Researcher: Which residue gives this binding site its character?

Modeller: A glutamate on a target helix. It sits among hydrophobic neighbours, so a binder has to satisfy a negative charge and a greasy surface together. The target is an RNA-binding protein from Pedobacter frigoris, and the binder is a nanobody. Every structure and every direction of change here comes from computation; no measurement has confirmed any of it.

Researcher: Here are the sequences, each numbered straight along its chain.
Target: MVKLHVVGFPSHFGEIELLELFSLYVIVDDLYFVTDRNTGLKLGYAFVGLKDEIAADRAIANINGSMIGRNKLKVSLAITRSSK
Starting nanobody: QVQLVESGGGLVQAGGSLRLSCAASGSRYIPDLMGWYRQAPGKERELVAAISASGRNKYYADSVKGRFTISRDNAKNTVYLQMNSLKPEDTAVYYCAAYWRRTLTTYWGQGTQVTVSS

Folding the sequences together gives this model.
């Protein structure tokens, strides 16, 4: 599994909205929004897990730098923790 | 205006099965993605499963993989969640959600209670 770091999406976006976007290009295996440990509030970035590096490269090539309304997405490789 | 109506919830013993349905009305366009969330008391709402407009791309939370199956019937504008091998930890209110990319808008159903007794 290869994980991507995703930021810059509209603040009202949740899992369904990000899944729709990525599903245009790749199959999403895992999806996680980062939240503040103390407040539980979403911090505005997410991790997307994909099968392999080929899927990751396709997702980055098609999504990184793209616009949703006035929001510019940033999609990049994340540091993968060994236990997952 | 878009309306989502869930059905199929109820009380079931552990190891049993339920099938949830959610019918969408009020739009000339099928949703680009439909899915099911759940929320147990005192817990955050979590995405359980989602399915693309074509039905080719599906997502499942790890906790339900192999037990739950999502499907959709675009002629009826309806999404289904087949829940097998149910566990007490699956007890929650299940919400249908539908997303239209053209308007960047997500609509939610009112929820249906699923209770799994041990």
How does the starting design meet that glutamate?

Modeller: It is the target's Glu20. The binder's Arg101, in CDR3, forms a salt bridge with it, while the binder's Asp32, in CDR1, sits close by with the same negative charge. Binder residues Leu33 and Tyr99 pack against Glu20 and its neighbour Ile16. Further out, the binder's Leu104 reaches target residues His12, Phe13 and Ile68, and its Asn57 and Tyr59 cover the other side. Each round edits the incumbent, and an edit is carried forward only if it is predicted to improve on it.

Researcher: Round 1 pairs L33R in CDR1 with Y99E in CDR3. What happens?

Modeller: The pair is predicted to weaken binding greatly, so the incumbent stays. Leu33 packed on the target's Ile16 and Glu20, and Tyr99 on Ile16, Glu17 and Glu20. With both replaced, the model finds no placement it trusts. Glu99 would probably bring negative charge towards two target glutamates, but the edits came together, so neither can be blamed alone.

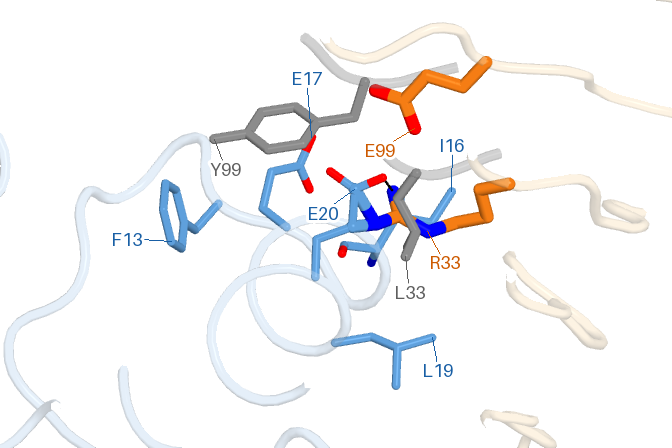
Close-up of L33R and Y99E, with old side chains gray, new ones orange, and target residues including Ile16, Glu17 and Glu20 blue. Here and below, any dashes link polar atoms that lie close in one sampled model; the text counts only contacts that most of the models share.

Researcher: Round 2 tries Y99I alone. Does it hold?

Modeller: No, this edit too is predicted to weaken binding by a large margin, and it is dropped. Tyr99 lay across the target's Ile16, Glu17 and Glu20; with isoleucine there, no reliable pose emerges. Isoleucine is hydrophobic but lacks the aromatic ring and hydroxyl, which may be what this mixed surface needs.

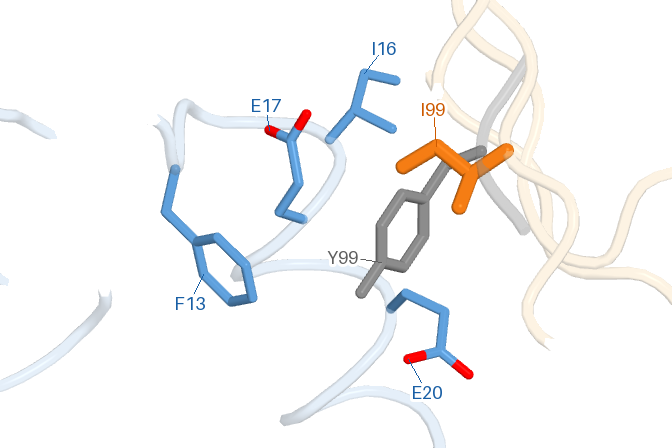
Close-up of Y99I, laid onto the earlier design's pose, near target residues Phe13, Ile16, Glu17 and Glu20.

Researcher: Round 3 moves along CDR3 to L104W. And here?

Modeller: Binding is predicted to weaken, though less severely, and the incumbent is kept. Trp104 retains its backbone hydrogen bond to the target's His12 and its packing on Phe13 and Ile68, and adds Gly69. Those contacts do not explain the loss; the side chain's extra bulk may carry a cost they don't show.

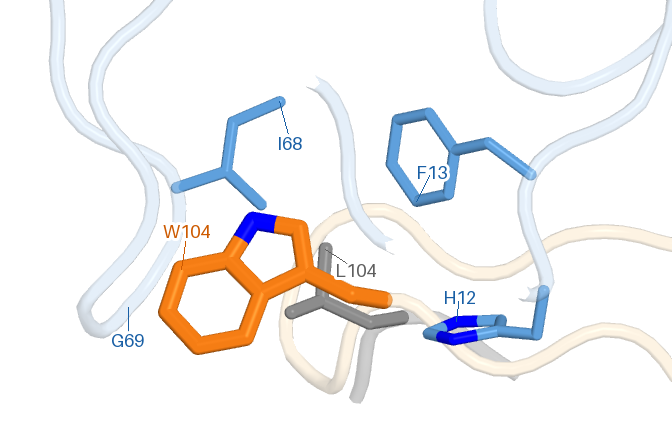
Close-up of L104W beside target residues His12, Phe13, Ile68 and Gly69.

Researcher: Round 4 is A50L, at the start of CDR2.

Modeller: It is predicted to weaken binding greatly and goes no further. Ala50 made only light contact with the target's Ile16 and Leu19, yet with leucine the predicted pose is no longer dependable. The likeliest reason is size: there may be little spare room here.

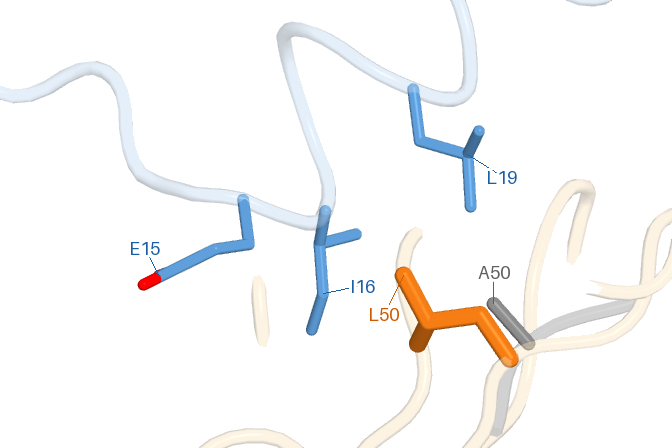
Close-up of A50L near target residues Glu15, Ile16 and Leu19.

Researcher: Round 5 returns to CDR1 with L33I.

Modeller: This one is predicted to strengthen binding and becomes the incumbent. Ile33 keeps the packing on the target's Ile16 and Glu20 and adds Leu19. Elsewhere, the binder's Tyr99 gains Phe13 while its Tyr59 loses Val28. A differently shaped hydrophobic side chain probably suits this largely nonpolar patch better.

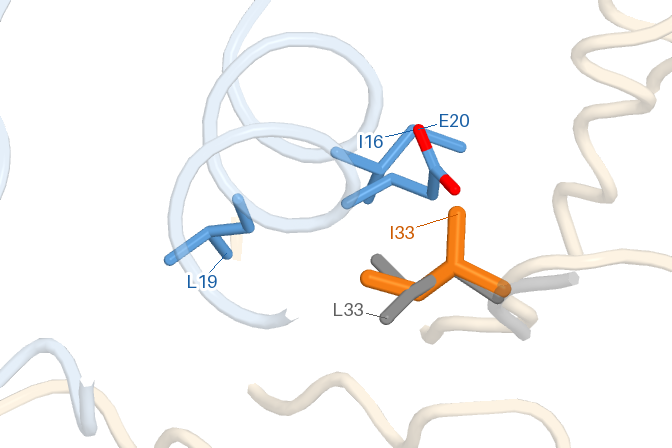
Close-up of L33I against target residues Ile16, Leu19 and Glu20.

Researcher: Round 6 puts Y59H, in CDR2, on that background.

Modeller: The edit is predicted to weaken binding, so Tyr59 remains. Tyr59 packed on the target's Leu19 and Asp30; His59 packs on Leu19 and Leu31 instead, and the binder's Leu47 lets go of Ile16. The smaller ring may cover this edge less well in this background.

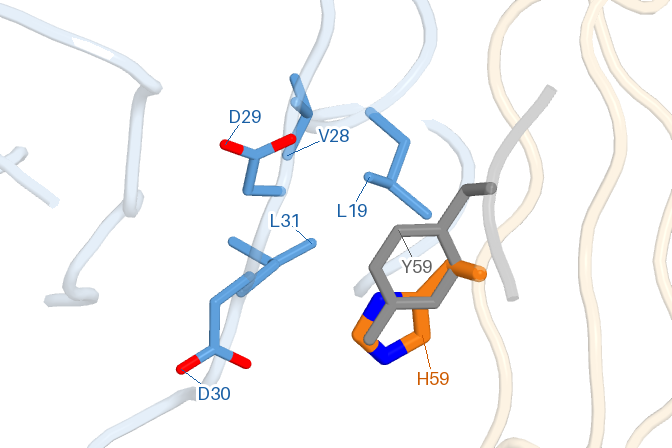
Close-up of Y59H near target residues Leu19, Val28, Asp29, Asp30 and Leu31.

Researcher: Round 7 goes back to position 99 with Y99W, which keeps an aromatic ring.

Modeller: Even so, binding is predicted to weaken sharply, and the incumbent stands. Tyr99 now packs on the target's Phe13, Ile16, Glu17 and Glu20, but the tryptophan version gives no trustworthy pose. An aromatic ring alone seems insufficient; tryptophan's greater size may be the problem.

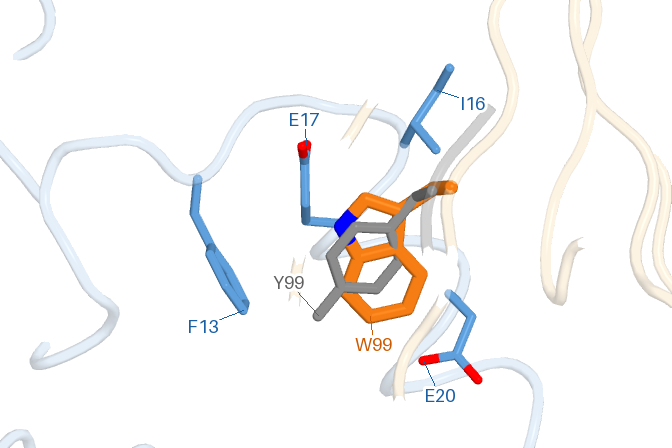
Close-up of Y99W with target residues Phe13, Ile16, Glu17 and Glu20.

Researcher: Round 8 changes two CDR3 residues, L104A and T106N.

Modeller: Together they are predicted to weaken binding by a wide margin, and both are discarded. Leu104 had a backbone hydrogen bond to the target's His12 and packed on Ile68, while Thr106 hydrogen-bonded to Glu17. No confident arrangement survives the pair. Alanine offers less hydrophobic surface than leucine, but the two effects can't be separated.

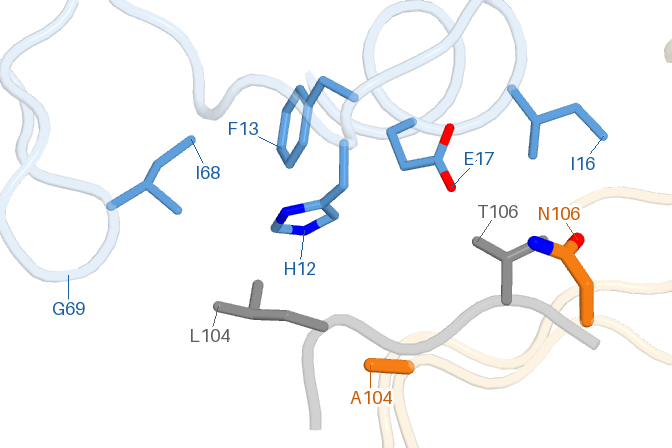
Close-up of L104A and T106N, with target residues including His12, Glu17 and Ile68.

Researcher: Round 9 combines D32I, which removes the negative charge near Glu20, with A50G.

Modeller: The combination is predicted to weaken binding greatly, so neither edit is kept. Asp32 packed on the target's Glu20 despite the like charge, and Ala50 lightly touched Ile16 and Leu19. The model can't place the double variant with confidence, so the contacts don't show which edit does the harm.

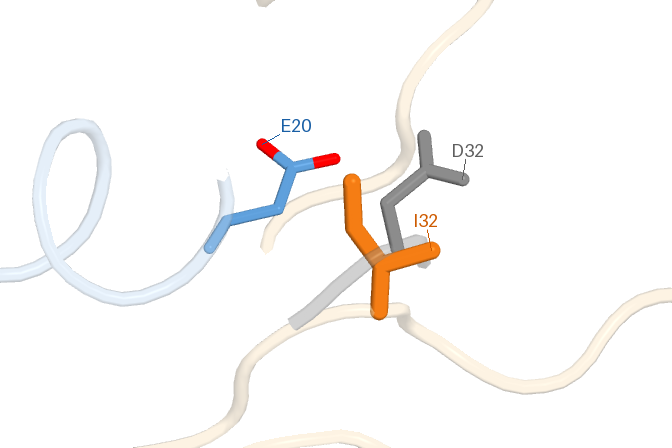
Close-up of D32I beside the target's Glu20.

Researcher: Round 10 is K58T, in CDR2.

Modeller: It is predicted to leave binding about unchanged, and the incumbent keeps Lys58. Neither the lysine nor the threonine has a steady contact with the target, which probably explains the small effect.

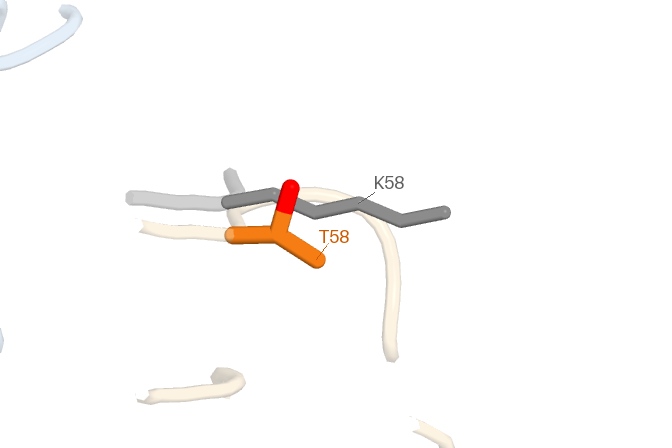
Close-up of K58T, where no target residue is close enough to be drawn.

Researcher: Round 11 takes R101L and L104F together.

Modeller: Binding is predicted to weaken drastically, and both edits are rejected. Arg101 packed on the target's Glu20 and Leu24 and formed the salt bridge with Glu20; Leu104 held His12 through its backbone and packed on Ile68. The new pair yields no firm pose. Leucine has no charge to pair with Glu20, a plausible part of the loss, but phenylalanine's share is unknown.

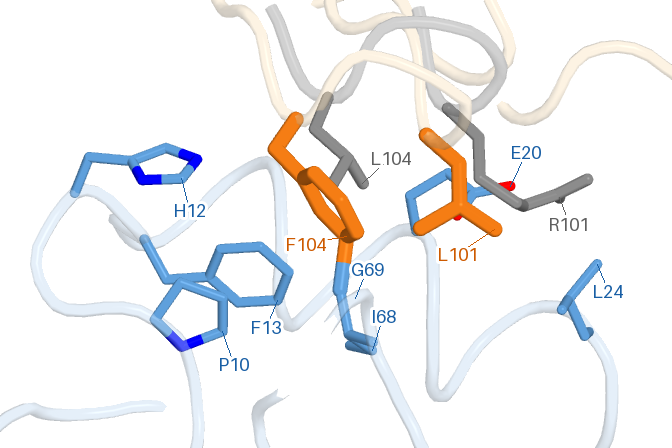
Close-up of R101L and L104F near target residues including His12, Glu20, Leu24 and Ile68.

Researcher: Round 12 joins I33A in CDR1 to S52N in CDR2.

Modeller: The pair is predicted to strengthen binding and is the new incumbent. Ala33 still packs on the target's Ile16 and Glu20 but gives up Leu19, while Asn52 packs on Ser23, which Ser52 did not reach. The binder's Ala50 now packs on Ile16, its Asn57 hydrogen-bonds to Ser23, and its Tyr59 gains Asp29. In exchange, Tyr37 loses a hydrogen bond to Ile16's backbone and Leu47 loses its packing there. The smaller residue at 33 may allow a closer fit, but the credit belongs to the pair.

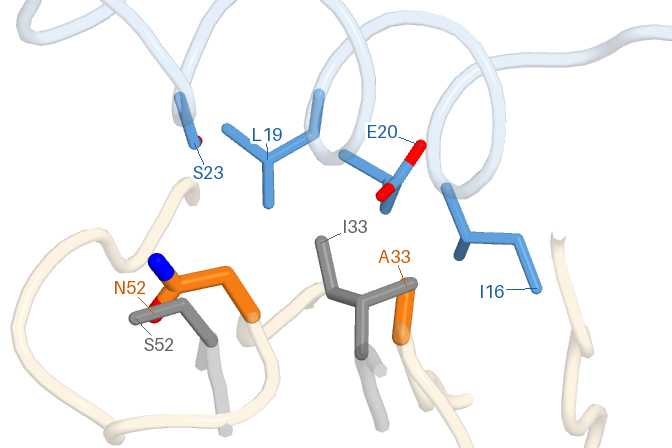
Close-up of I33A and S52N against target residues Ile16, Leu19, Glu20 and Ser23.

Researcher: Round 13 tests N57K, also in CDR2.

Modeller: It is predicted to weaken binding severely, and Asn57 stays. That asparagine packs on the target's Leu19, Ser23 and Ile27 and hydrogen-bonds to Ser23 and to the backbones of Val26 and Val28. Lys57 appears in a different pose, packed on Asn38. A longer, charged side chain probably can't take over asparagine's compact polar role.

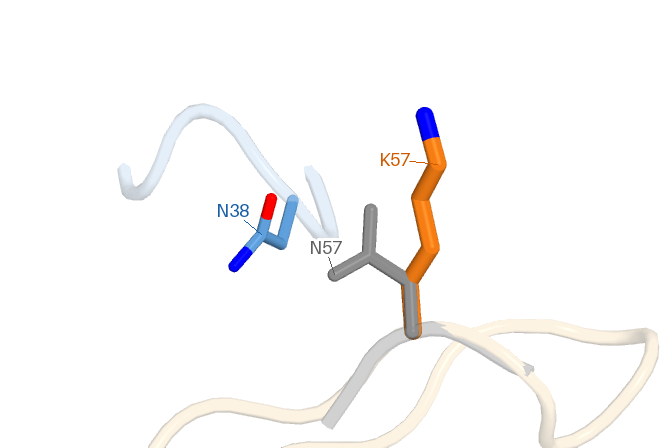
Close-up of N57K, with the old binder laid onto the new pose, near the target's Asn38.

Researcher: Round 14 tries a hydrophobic residue there, N57L, along with M34A in CDR1.

Modeller: These edits are predicted to weaken binding greatly and are not carried forward. Leu57 keeps only the packing on the target's Ser23; its side chain cannot hydrogen-bond, which likely matters. Met34 barely reached Ile16, and Ala34 has no steady contact. Nearby, the binder's Ala50, Asn52 and Tyr59 lose Ile16, Ser23 and Asp29 respectively. The shares of the two edits remain unresolved.

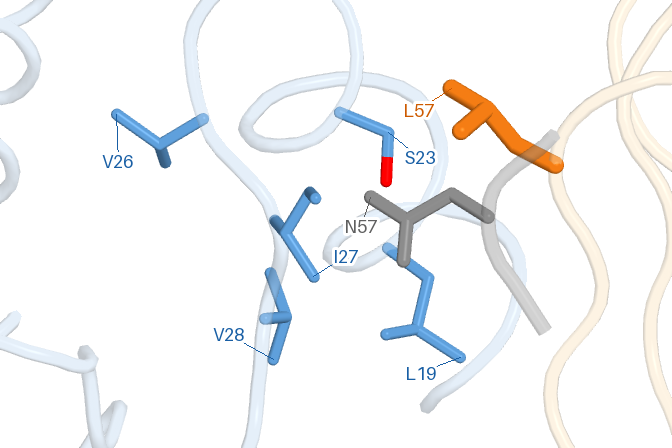
Close-up of N57L with target residues Leu19, Ser23, Val26, Ile27 and Val28.

Researcher: Round 15 pairs A33R with T106G.

Modeller: Another large loss: the pair is predicted to weaken binding, and the incumbent is unchanged. Ala33 packed on the target's Ile16 and Glu20, and Thr106 hydrogen-bonded to Glu17. The variant has no reliable pose. Glycine has no side chain to make that bond, and arginine is far bulkier than alanine, but either could be responsible.

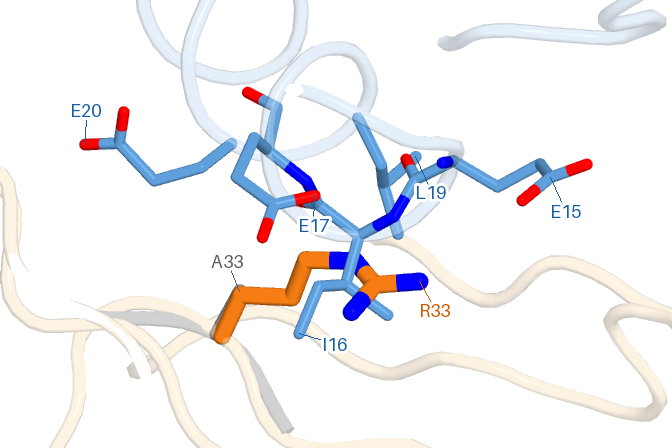
Close-up of A33R, laid onto the earlier design's pose, near target residues including Ile16, Leu19 and Glu20.

Researcher: Round 16 brings D32V and R101P, so both charges near Glu20 go.

Modeller: The double edit is predicted to weaken binding, and it is set aside. Val32 has no steady target contact, and Pro101 only grazes Glu20, without the salt bridge or the packing on Leu24. The binder's Ala53 gains a backbone hydrogen bond to Glu20, but its Ala33 and Tyr37 lose Ile16. Losing arginine's positive charge is a likely contributor, though not an isolated one.

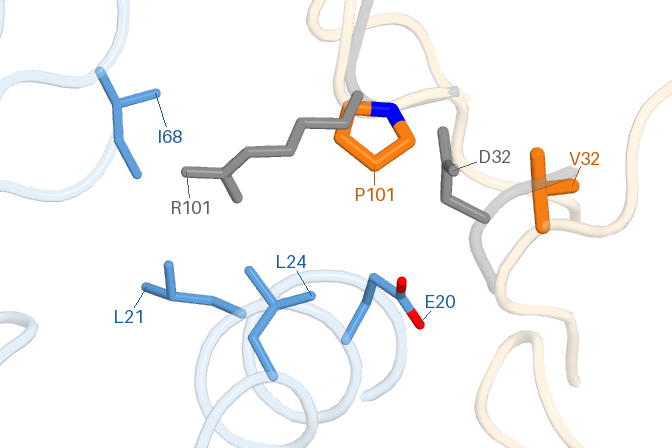
Close-up of D32V and R101P near target residues Glu20, Leu21, Leu24 and Ile68.

Researcher: Round 17 repeats Y59H, now with Ala33 and Asn52 in place.

Modeller: This time the edit is predicted to strengthen binding, and His59 joins the incumbent. Tyr59 packed on the target's Leu19, Asp29, Asp30 and Leu31 and hydrogen-bonded to Asp30. His59 packs on Asp30 and Leu31 and hydrogen-bonds to Leu31's backbone, a bond absent in round 6. That polar contact may be what tips the balance, so the value of histidine depends on its surroundings.

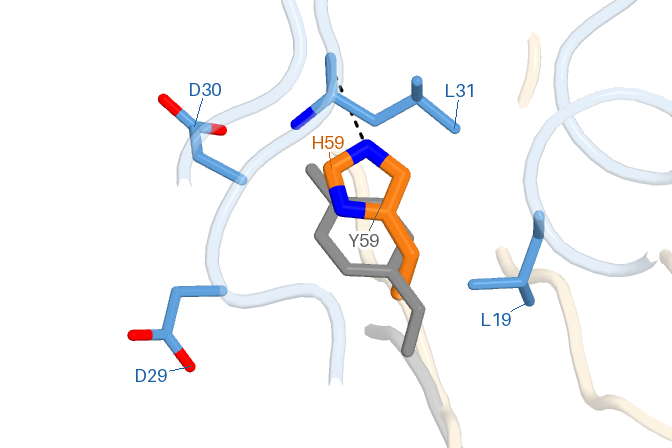
Close-up of Y59H beside target residues Leu19, Asp29, Asp30 and Leu31.

Researcher: Round 18 pairs M34V with Y99N.

Modeller: Binding is predicted to weaken greatly, and the incumbent holds. Val34 touches the target's Ile16 as lightly as Met34 did. Asn99 only brushes Ile16, Glu17 and Glu20 and loses Phe13, while the binder's Ala50 loses Ile16. Asparagine's lack of an aromatic ring probably matters, though the edits were not separated.

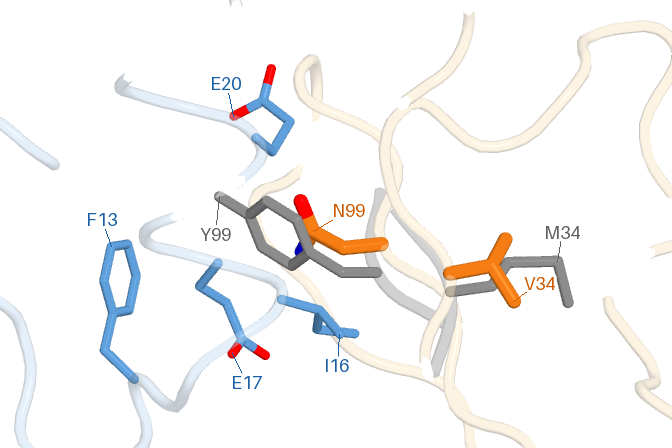
Close-up of M34V and Y99N near target residues Phe13, Ile16, Glu17 and Glu20.

Researcher: Which design finishes as the best?

Modeller: The one from round 17, carrying L33A, S52N and Y59H relative to the start. It is predicted to bind far more strongly than the starting design, with a confidently modelled interface.
Final nanobody: QVQLVESGGGLVQAGGSLRLSCAASGSRYIPDAMGWYRQAPGKERELVAAINASGRNKHYADSVKGRFTISRDNAKNTVYLQMNSLKPEDTAVYYCAAYWRRTLTTYWGQGTQVTVSS

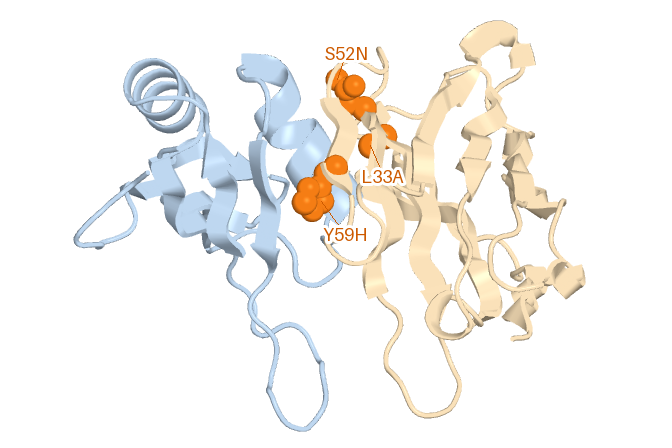
The whole final complex, with the target pale blue, the binder pale orange, and the side chains that differ from the start as orange spheres.

Researcher: What does this target want from a binder?

Modeller: The predictions favor tyrosine at binder position 99, over the target's Phe13, Ile16, Glu17 and Glu20: isoleucine and tryptophan each fail alone, and glutamate and asparagine fail in pairs. Position 33 favors a compact hydrophobic residue. Isoleucine improves on leucine, alanine does well alongside Asn52, and arginine fails in both pairs that include it.

At 57, asparagine's hydrogen bonds around Ser23 look valuable; lysine loses them, as does leucine in a pair. Keeping Arg101 opposite Glu20 is sensible, though its replacements were never tested alone. The same doubt covers Asp32, whose removal never helped despite the like charge, and Thr106, which bonds to Glu17. Leu104 is best left alone: tryptophan is worse by itself, and alanine and phenylalanine fail in pairs. Position 50 should stay small, since leucine fails there, while glycine was tried only in a pair.

Histidine at 59 is worth trying only with the right neighbours. The main things to avoid are bulk at 50, arginine at 33, and the loss of tyrosine at 99.